Biochemist: The target is thioredoxin from Blumeria hordei: MVIHTITSLDGYRELVRNHERVVVQFTADWCGPCKTIAPKLQELSEEFKNIHFTSANVDHSLDLCAEFNIKSIPSFIAVKNGNKNGHIVGGSYSSLRQIIEDLARP

The starting binder is a nanobody: QVQLQESGGGLVQAGGSLRLSCAVSGITGIPHGEYWYRQAPGKQRELVAIIKRSGRITYADSAKGRFTISRDNTKNTVYLQMDNLKPEDTAVYYCNAARDYDLYWGQGTQVTVSS

Modelled complex:
């Protein structure tokens, strides 16, 4: 498991500058659906090692939420070469897997 | 629809006090979390205080000892009492809430602290 924490927009910008493929999960401790999807995100992080998996806790990262217009959680953003490659809202594993498979393509 | 409306901002001399209010409408029950953030000119938004539905309160280091967050459940209103204000506290203050996995942002209220 390596799900890295992002706490700011500056931290996000540094990550996408240094990593070709990034996934950001927007989450919170009080979010039941976020907890339900978490084990599957962990499994994906072990399967797709060319992707940098990250987490942003909305209690502490509203500037990042505002940047991506995140209106609900869980939400996931896929970023490839610093560009938004995908965006899903909700805790659907099949949707999450699809966006991650797309992100992983050369 | 859910709306958050901040009020109580204004101009105050250093050492003074202000009480900000955030009225929450269009929501039933108590949100999972309610937040005060602020944004000074040229800076990113920063957390000031959190009050959770459980009653748990967290303050940023810059607010500890000077600011107090509270909630009136009968009015669905969150307050930020700001005492011993300093010019560094000058910012737009934003109220935010989280309910049913949705996030809501207020429009902000200006606080200006002069020397």
């Amino acid at each position: 498991m390596v799900i890295h924490t992002i706490t700011s927009l500056d931290g996000y910008r540094e990550l996408v500058r240094n990593h070709e493929r990034v996934v950001v999960q927007f989450t919170a401790d009080w979010c039941g659906p976020c907890k339900t999807i978490a084990p599957k995100l962990q499994e994906l992080s072990e399967e797709f090692k060319n992707i940098h998996f990250t987490s942003a806790n909305v209690d502490h990262s509203l500037d990042l939420c505002a940047e991506f217009n995140i209106k609900s959680i869980p939400s996931f953003i896929a970023v490839k070469n610093g560009n938004k490659n995908g965006h899903i809202v909700g805790g659907s594993y099949s949707s999450l897997r699809q966006i991650i498979e797309d992100l992983a393509r050369p | 629809q859910v709306q958050l409306q901040e009020s109580g901002g204004g101009l105050v001399q250093a050492g003074g006090s202000l009480r900000l209010s955030c009225a929450v409408s269009g929501i039933t029950g108590i949100p999972h979390g309610e937040y005060w953030y602020r944004q000074a000119p040229g800076k990113q938004r920063e957390l000031v205080a959190i009050i959770k539905r459980s009653g748990r309160i967290t303050y940023a280091d810059s607010a500890k000892g000077r600011f107090t967050i509270s909630r009136d459940n009968t009015k669905n209103t969150v307050y930020l009492q700001m005492d011993n204000l300093k010019p560094e506290d000058t910012a737009v203050y934003y109220c935010n809430a989280a309910r049913d996995y949705d996030l809501y942002w207020g429009q902000g209220t200006q606080v200006t602290v002069s020397s």

Where do they meet?

Structural biologist: The site spans the target's W30 to P33, V58 to A66 and I70 to I73, a mix of loops and helices, plus helical L9 and D10. The binder's CDR3 lies against target W30 and pairs backbones with K71 and I73, while binder Y35 and K52 engage target D59. Numbering is sequential along each chain, not by an antibody scheme. All structures and binding effects here are computed, not measured. Each design builds on the best so far, the parent.

Biochemist: What does A98P do in the binder's CDR3?

Structural biologist: Predicted binding is weaker. A98 rests against target W30, whereas the proline design has no reliable placement. Proline may distort the backbone there.

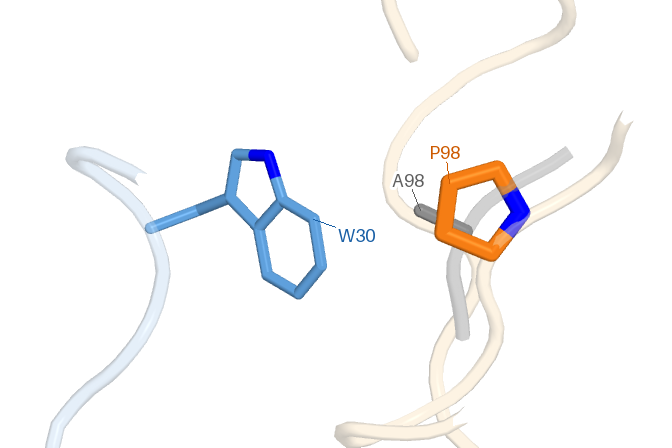
A98P beside target W30, with the old side chain gray, the new one orange and target residues blue. Dashes in these pictures mark polar contacts in a single prediction; the text goes by what most predictions agree on, which may be fewer bonds.

Biochemist: And Y101N, further along CDR3?

Structural biologist: Predicted binding is stronger, and this becomes the parent. Asparagine gives up the ring's contacts with target W30 and C31, but keeps the packing on P33 and I73 and the backbone hydrogen bond to I73. Elsewhere, binder Y35 now meets target L62, binder Y37 bonds to that residue's backbone, and binder Q44 reaches target L9. Perhaps the smaller side chain lets the nanobody settle differently.

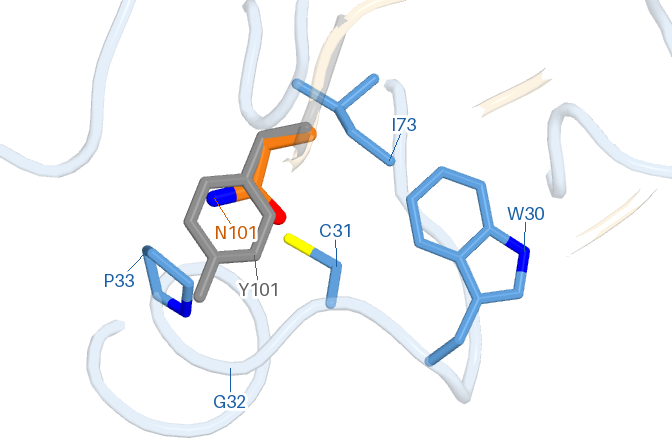
Y101N with target W30, C31, P33 and I73.

Biochemist: What about N96P+L103D, both in CDR3?

Structural biologist: They make predicted binding much weaker, leaving no dependable pose. In the parent, N96 touches target L62, and L103 sits among target W30, V58, C65 and K71. Burying a charge there could be costly, but the proline may also contribute.

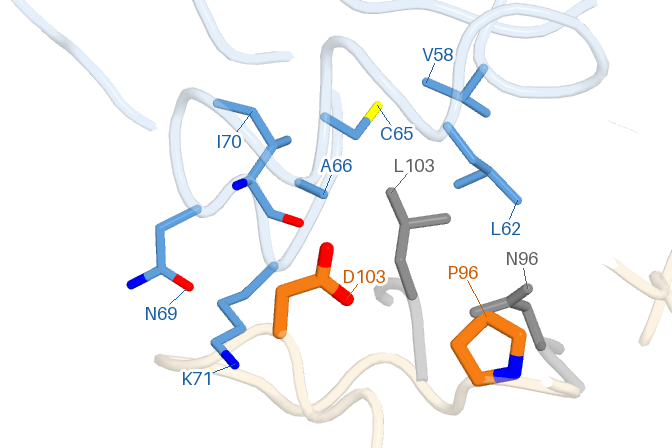
N96P+L103D overlaid on the parent's pose, near target V58, L62, C65 and K71.

Biochemist: How does G33A+K52Y, across CDR1 and CDR2, fare?

Structural biologist: It is predicted to bind more strongly, so both substitutions stay. Y52 replaces lysine's salt bridge to target D59 with a hydrogen bond and packing. A33 grazes target W30, where glycine has no steady contact, and binder W105 loses target L62. The ring's packing may outweigh the lost charge pair, though this design cannot separate the substitutions.

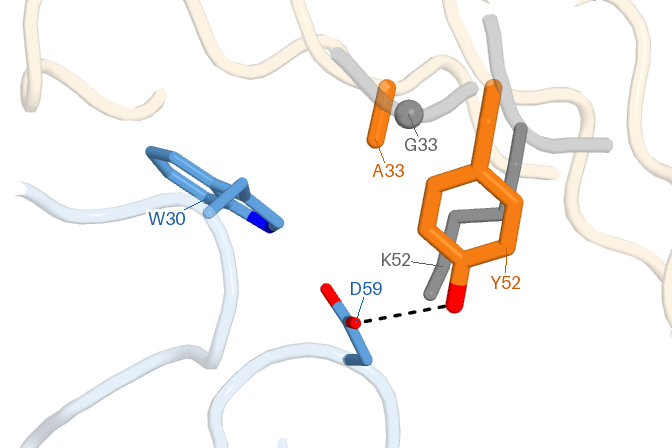
G33A+K52Y with target W30 and D59.

Biochemist: Suppose CDR3 takes L103F?

Structural biologist: Predicted binding is far weaker. Leucine fits against target W30, V58 and K71 and pairs backbones with K71; with phenylalanine, the binder cannot be placed confidently. Hydrophobicity alone seems insufficient, and shape probably matters.

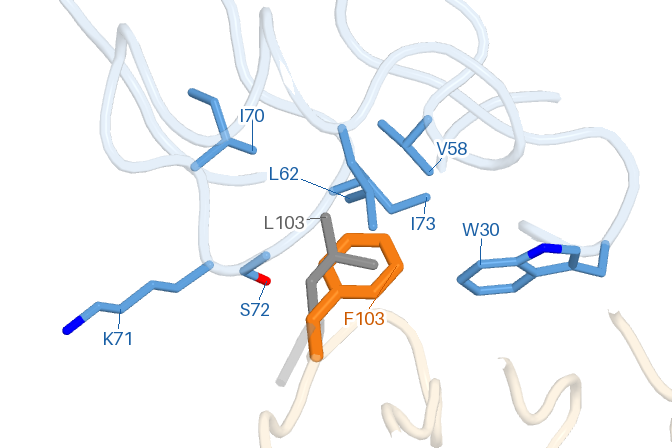
L103F among target W30, V58 and K71.

Biochemist: And Y35F in CDR1?

Structural biologist: That weakens predicted binding. The ring still lies against target D59, but the hydrogen bond to it disappears, as does contact with target L62. This suggests that tyrosine's hydroxyl is a useful partner for the carboxylate.

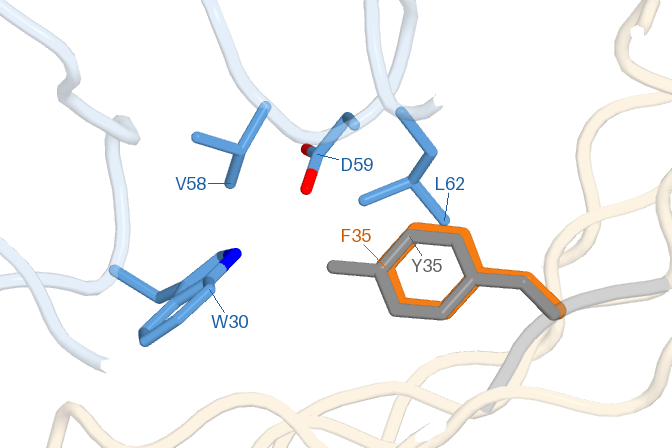
Y35F with target D59 and L62.

Biochemist: What comes of T58E in CDR2?

Structural biologist: Stronger predicted binding, and a new parent. Threonine makes no lasting contact, while glutamate hydrogen-bonds to target H60. Its extra length plausibly brings an acceptor within reach of the histidine.

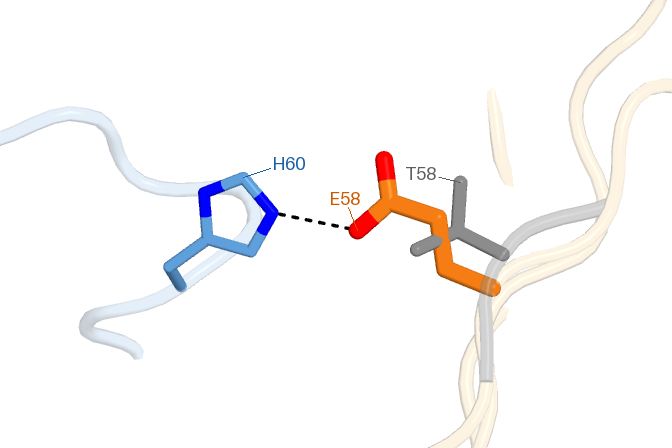
T58E beside target H60.

Biochemist: How about Y35W+Y52R+L103Y, one in each CDR?

Structural biologist: Binding is predicted to be much weaker, and the pose is uncertain. This replaces the tyrosines bonded to target D59 and the leucine against target W30, V58 and K71. Crowding is possible, but no single substitution can be blamed.

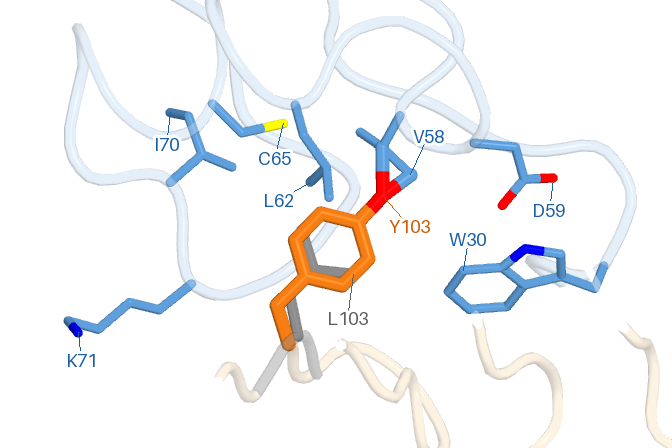
L103Y with target W30, V58, D59 and K71.

Biochemist: And H32D+R99K+D102I, in CDR1 and CDR3?

Structural biologist: Predicted binding strengthens, and all three carry forward. Their contacts hardly change: position 32 still leans on target W30, 99 has no steady partner, and 102 only brushes target K71 and S72. Binder Y52 gains packing on target W30, while binder Q44 and R45 lose target L9 and D63, respectively. These contacts don't clearly explain the gain.

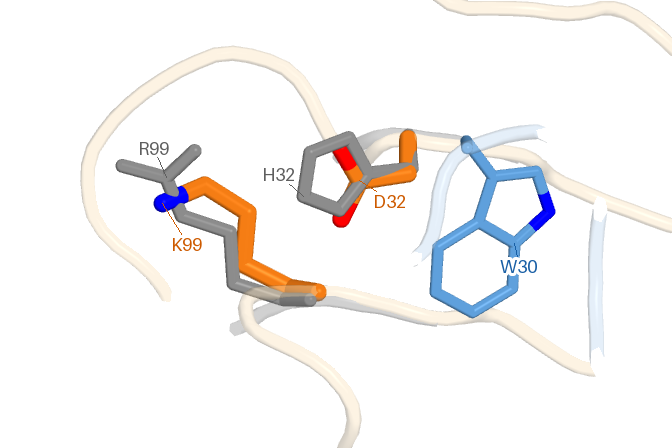
H32D and R99K, shown with target W30.

Biochemist: What happens with Y52N in CDR2?

Structural biologist: Predicted binding becomes far weaker. Tyrosine lies against target W30 and D59 and bonds to D59, whereas asparagine holds neither. It is polar but probably too short, and new packing of binder E58 on target H60 doesn't compensate.

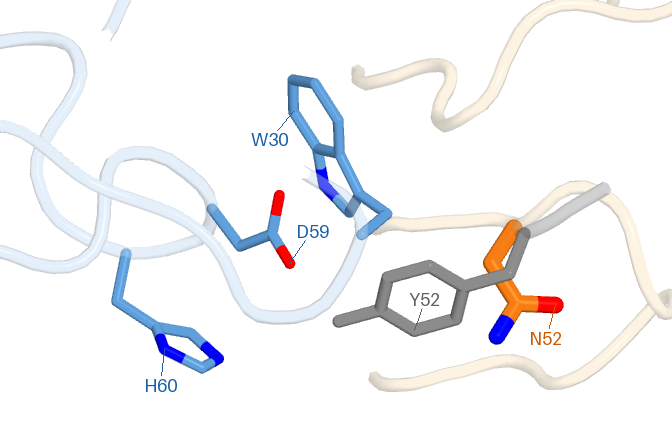
Y52N with target W30, D59 and H60.

Biochemist: What about Y35N+L103Y, in CDR1 and CDR3?

Structural biologist: The pair gives much weaker predicted binding. N35 merely skims target D59, losing that hydrogen bond and the L62 contact. Y103 keeps target V58 and the K71 backbone bond, trades packing on C65 and K71 for W30 and I73, and bonds to D59. Meanwhile, binder Y52 loses target D59 and binder W105 loses target C65. The new bond apparently cannot repay the disruption around it.

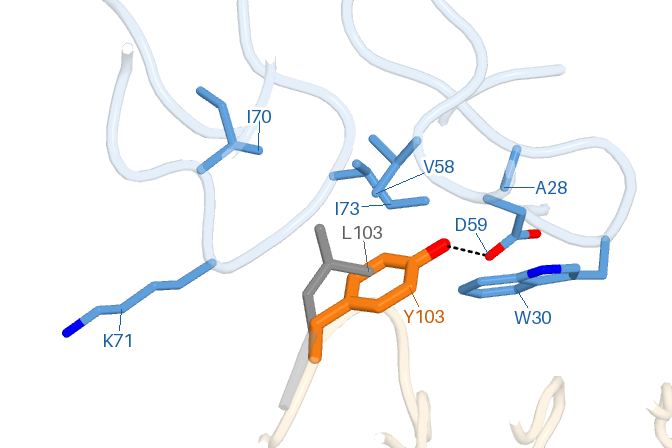
L103Y among target W30, V58, D59, K71 and I73.

Biochemist: And Y52V in CDR2?

Structural biologist: Predicted binding is far weaker. Valine loses target D59 and scarcely reaches W30, although binder A33 now presses on that tryptophan. As with asparagine, insufficient reach is a likely cause.

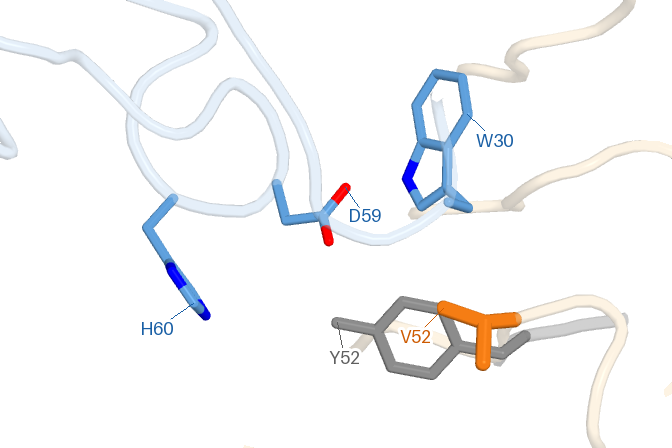
Y52V with target W30, D59 and H60.

Biochemist: How does Y35A+N101L, in CDR1 and CDR3, do?

Structural biologist: It is much weaker in predicted binding, with no trustworthy pose. Alanine removes the ring and hydroxyl that serve target D59 and L62, and leucine replaces the asparagine against target P33 and I73. Y35F makes position 35 a suspect, but leucine's share is unknown.

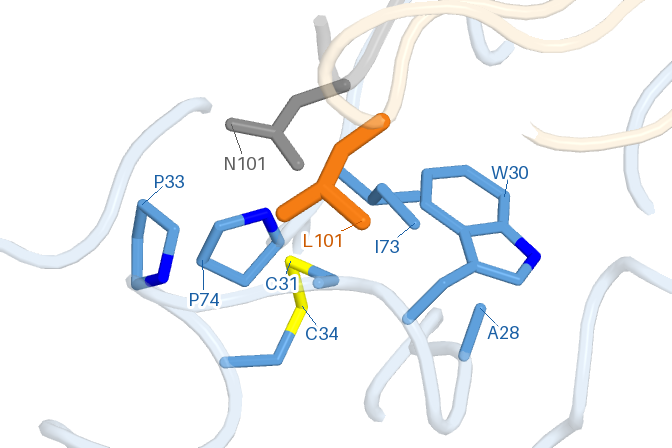
N101L overlaid on the parent's pose, near target W30, P33 and I73.

Biochemist: What does A98Y do in CDR3?

Structural biologist: It greatly weakens predicted binding, and no clear arrangement emerges. Alanine's methyl sits against target W30. Taken with the proline result, this suggests little tolerance for extra bulk or backbone constraint.

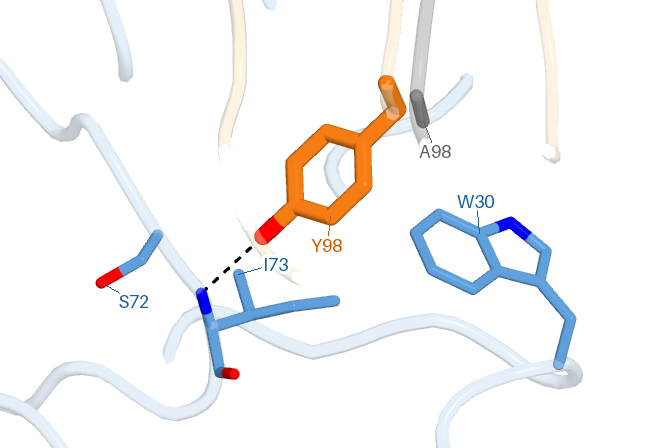
A98Y with target W30, S72 and I73.

Biochemist: And R53K in CDR2?

Structural biologist: Predicted binding is essentially unchanged, and the parent keeps R53. Neither side chain steadily touches the target, and both are positive, which fits a neutral result.

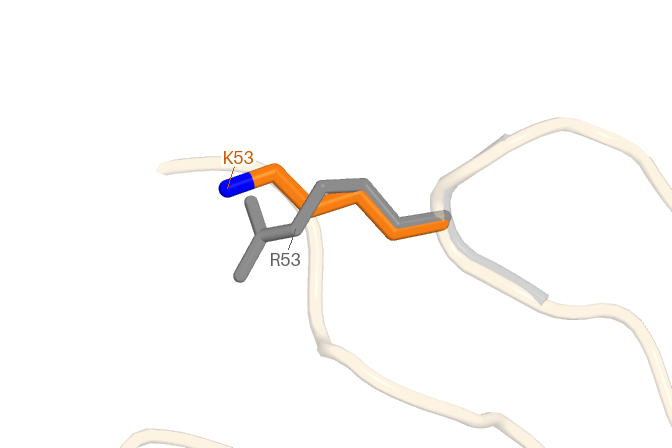
R53K, with no target residue close enough to draw.

Biochemist: What about D32I+I50G+L103F, across the three CDRs?

Structural biologist: Far weaker binding is predicted, without a reliable pose. In the parent, D32 meets target W30, I50 meets target D59, and L103 meets target V58, C65 and K71. L103F is damaging alone in an earlier parent, so it may suffice here.

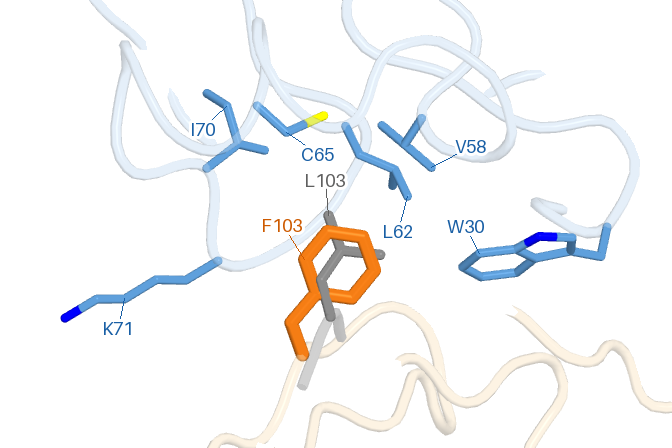
L103F with target V58, C65 and K71.

Biochemist: And A33W+I50N+N101E, also one per CDR?

Structural biologist: Predicted binding is much weaker, and the placement is unresolved. The parent's A33 lightly touches target W30 and D59, I50 rests on target D59, and N101 on target P33 and I73. Added bulk, lost nonpolar packing or a poorly placed charge could each contribute.

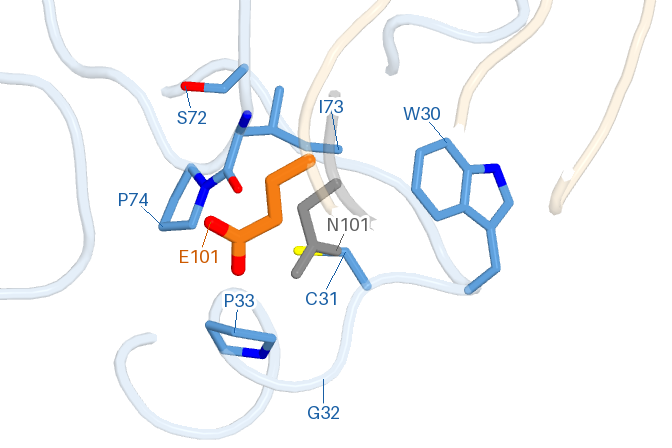
N101E overlaid on the parent's pose, near target W30, P33 and I73.

Biochemist: Which design is best overall?

Structural biologist: The one with H32D+G33A+K52Y+T58E+R99K+Y101N+D102I, which has a confidently modelled interface and far stronger predicted binding than the start: QVQLQESGGGLVQAGGSLRLSCAVSGITGIPDAEYWYRQAPGKQRELVAIIYRSGRIEYADSAKGRFTISRDNTKNTVYLQMDNLKPEDTAVYYCNAAKDNILYWGQGTQVTVSS

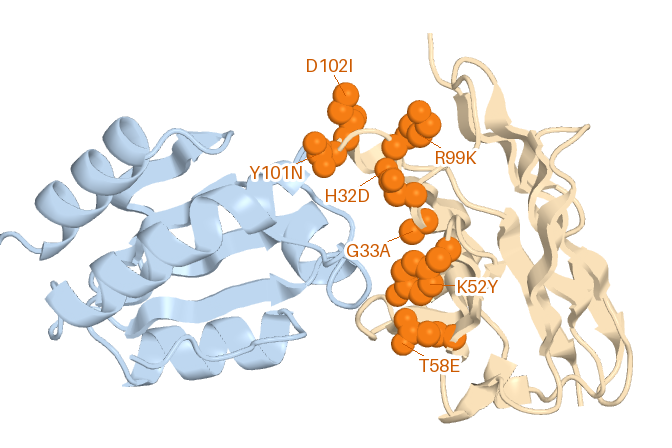
The final complex, with the target pale blue, the binder pale orange and side chains that differ from the start as orange spheres.

Biochemist: So what does this target want from a binder?

Structural biologist: The predictions favor tyrosines at binder positions 35 and 52, combining packing with hydrogen bonds to target D59, and glutamate at 58 to reach target H60. In CDR3, they favor small A98 against target W30, asparagine over tyrosine at 101, and leucine at 103, the latter two pairing backbones with target I73 and K71. Binder N96 and framework Y37 and W105 cover the region around target L62, though no design isolates their contributions. The predictions argue against shortening 52, removing the hydroxyl at 35, and putting proline or tyrosine at 98 or phenylalanine at 103. Tyrosine and aspartate at 103 also look unfavorable, but appear only alongside other substitutions.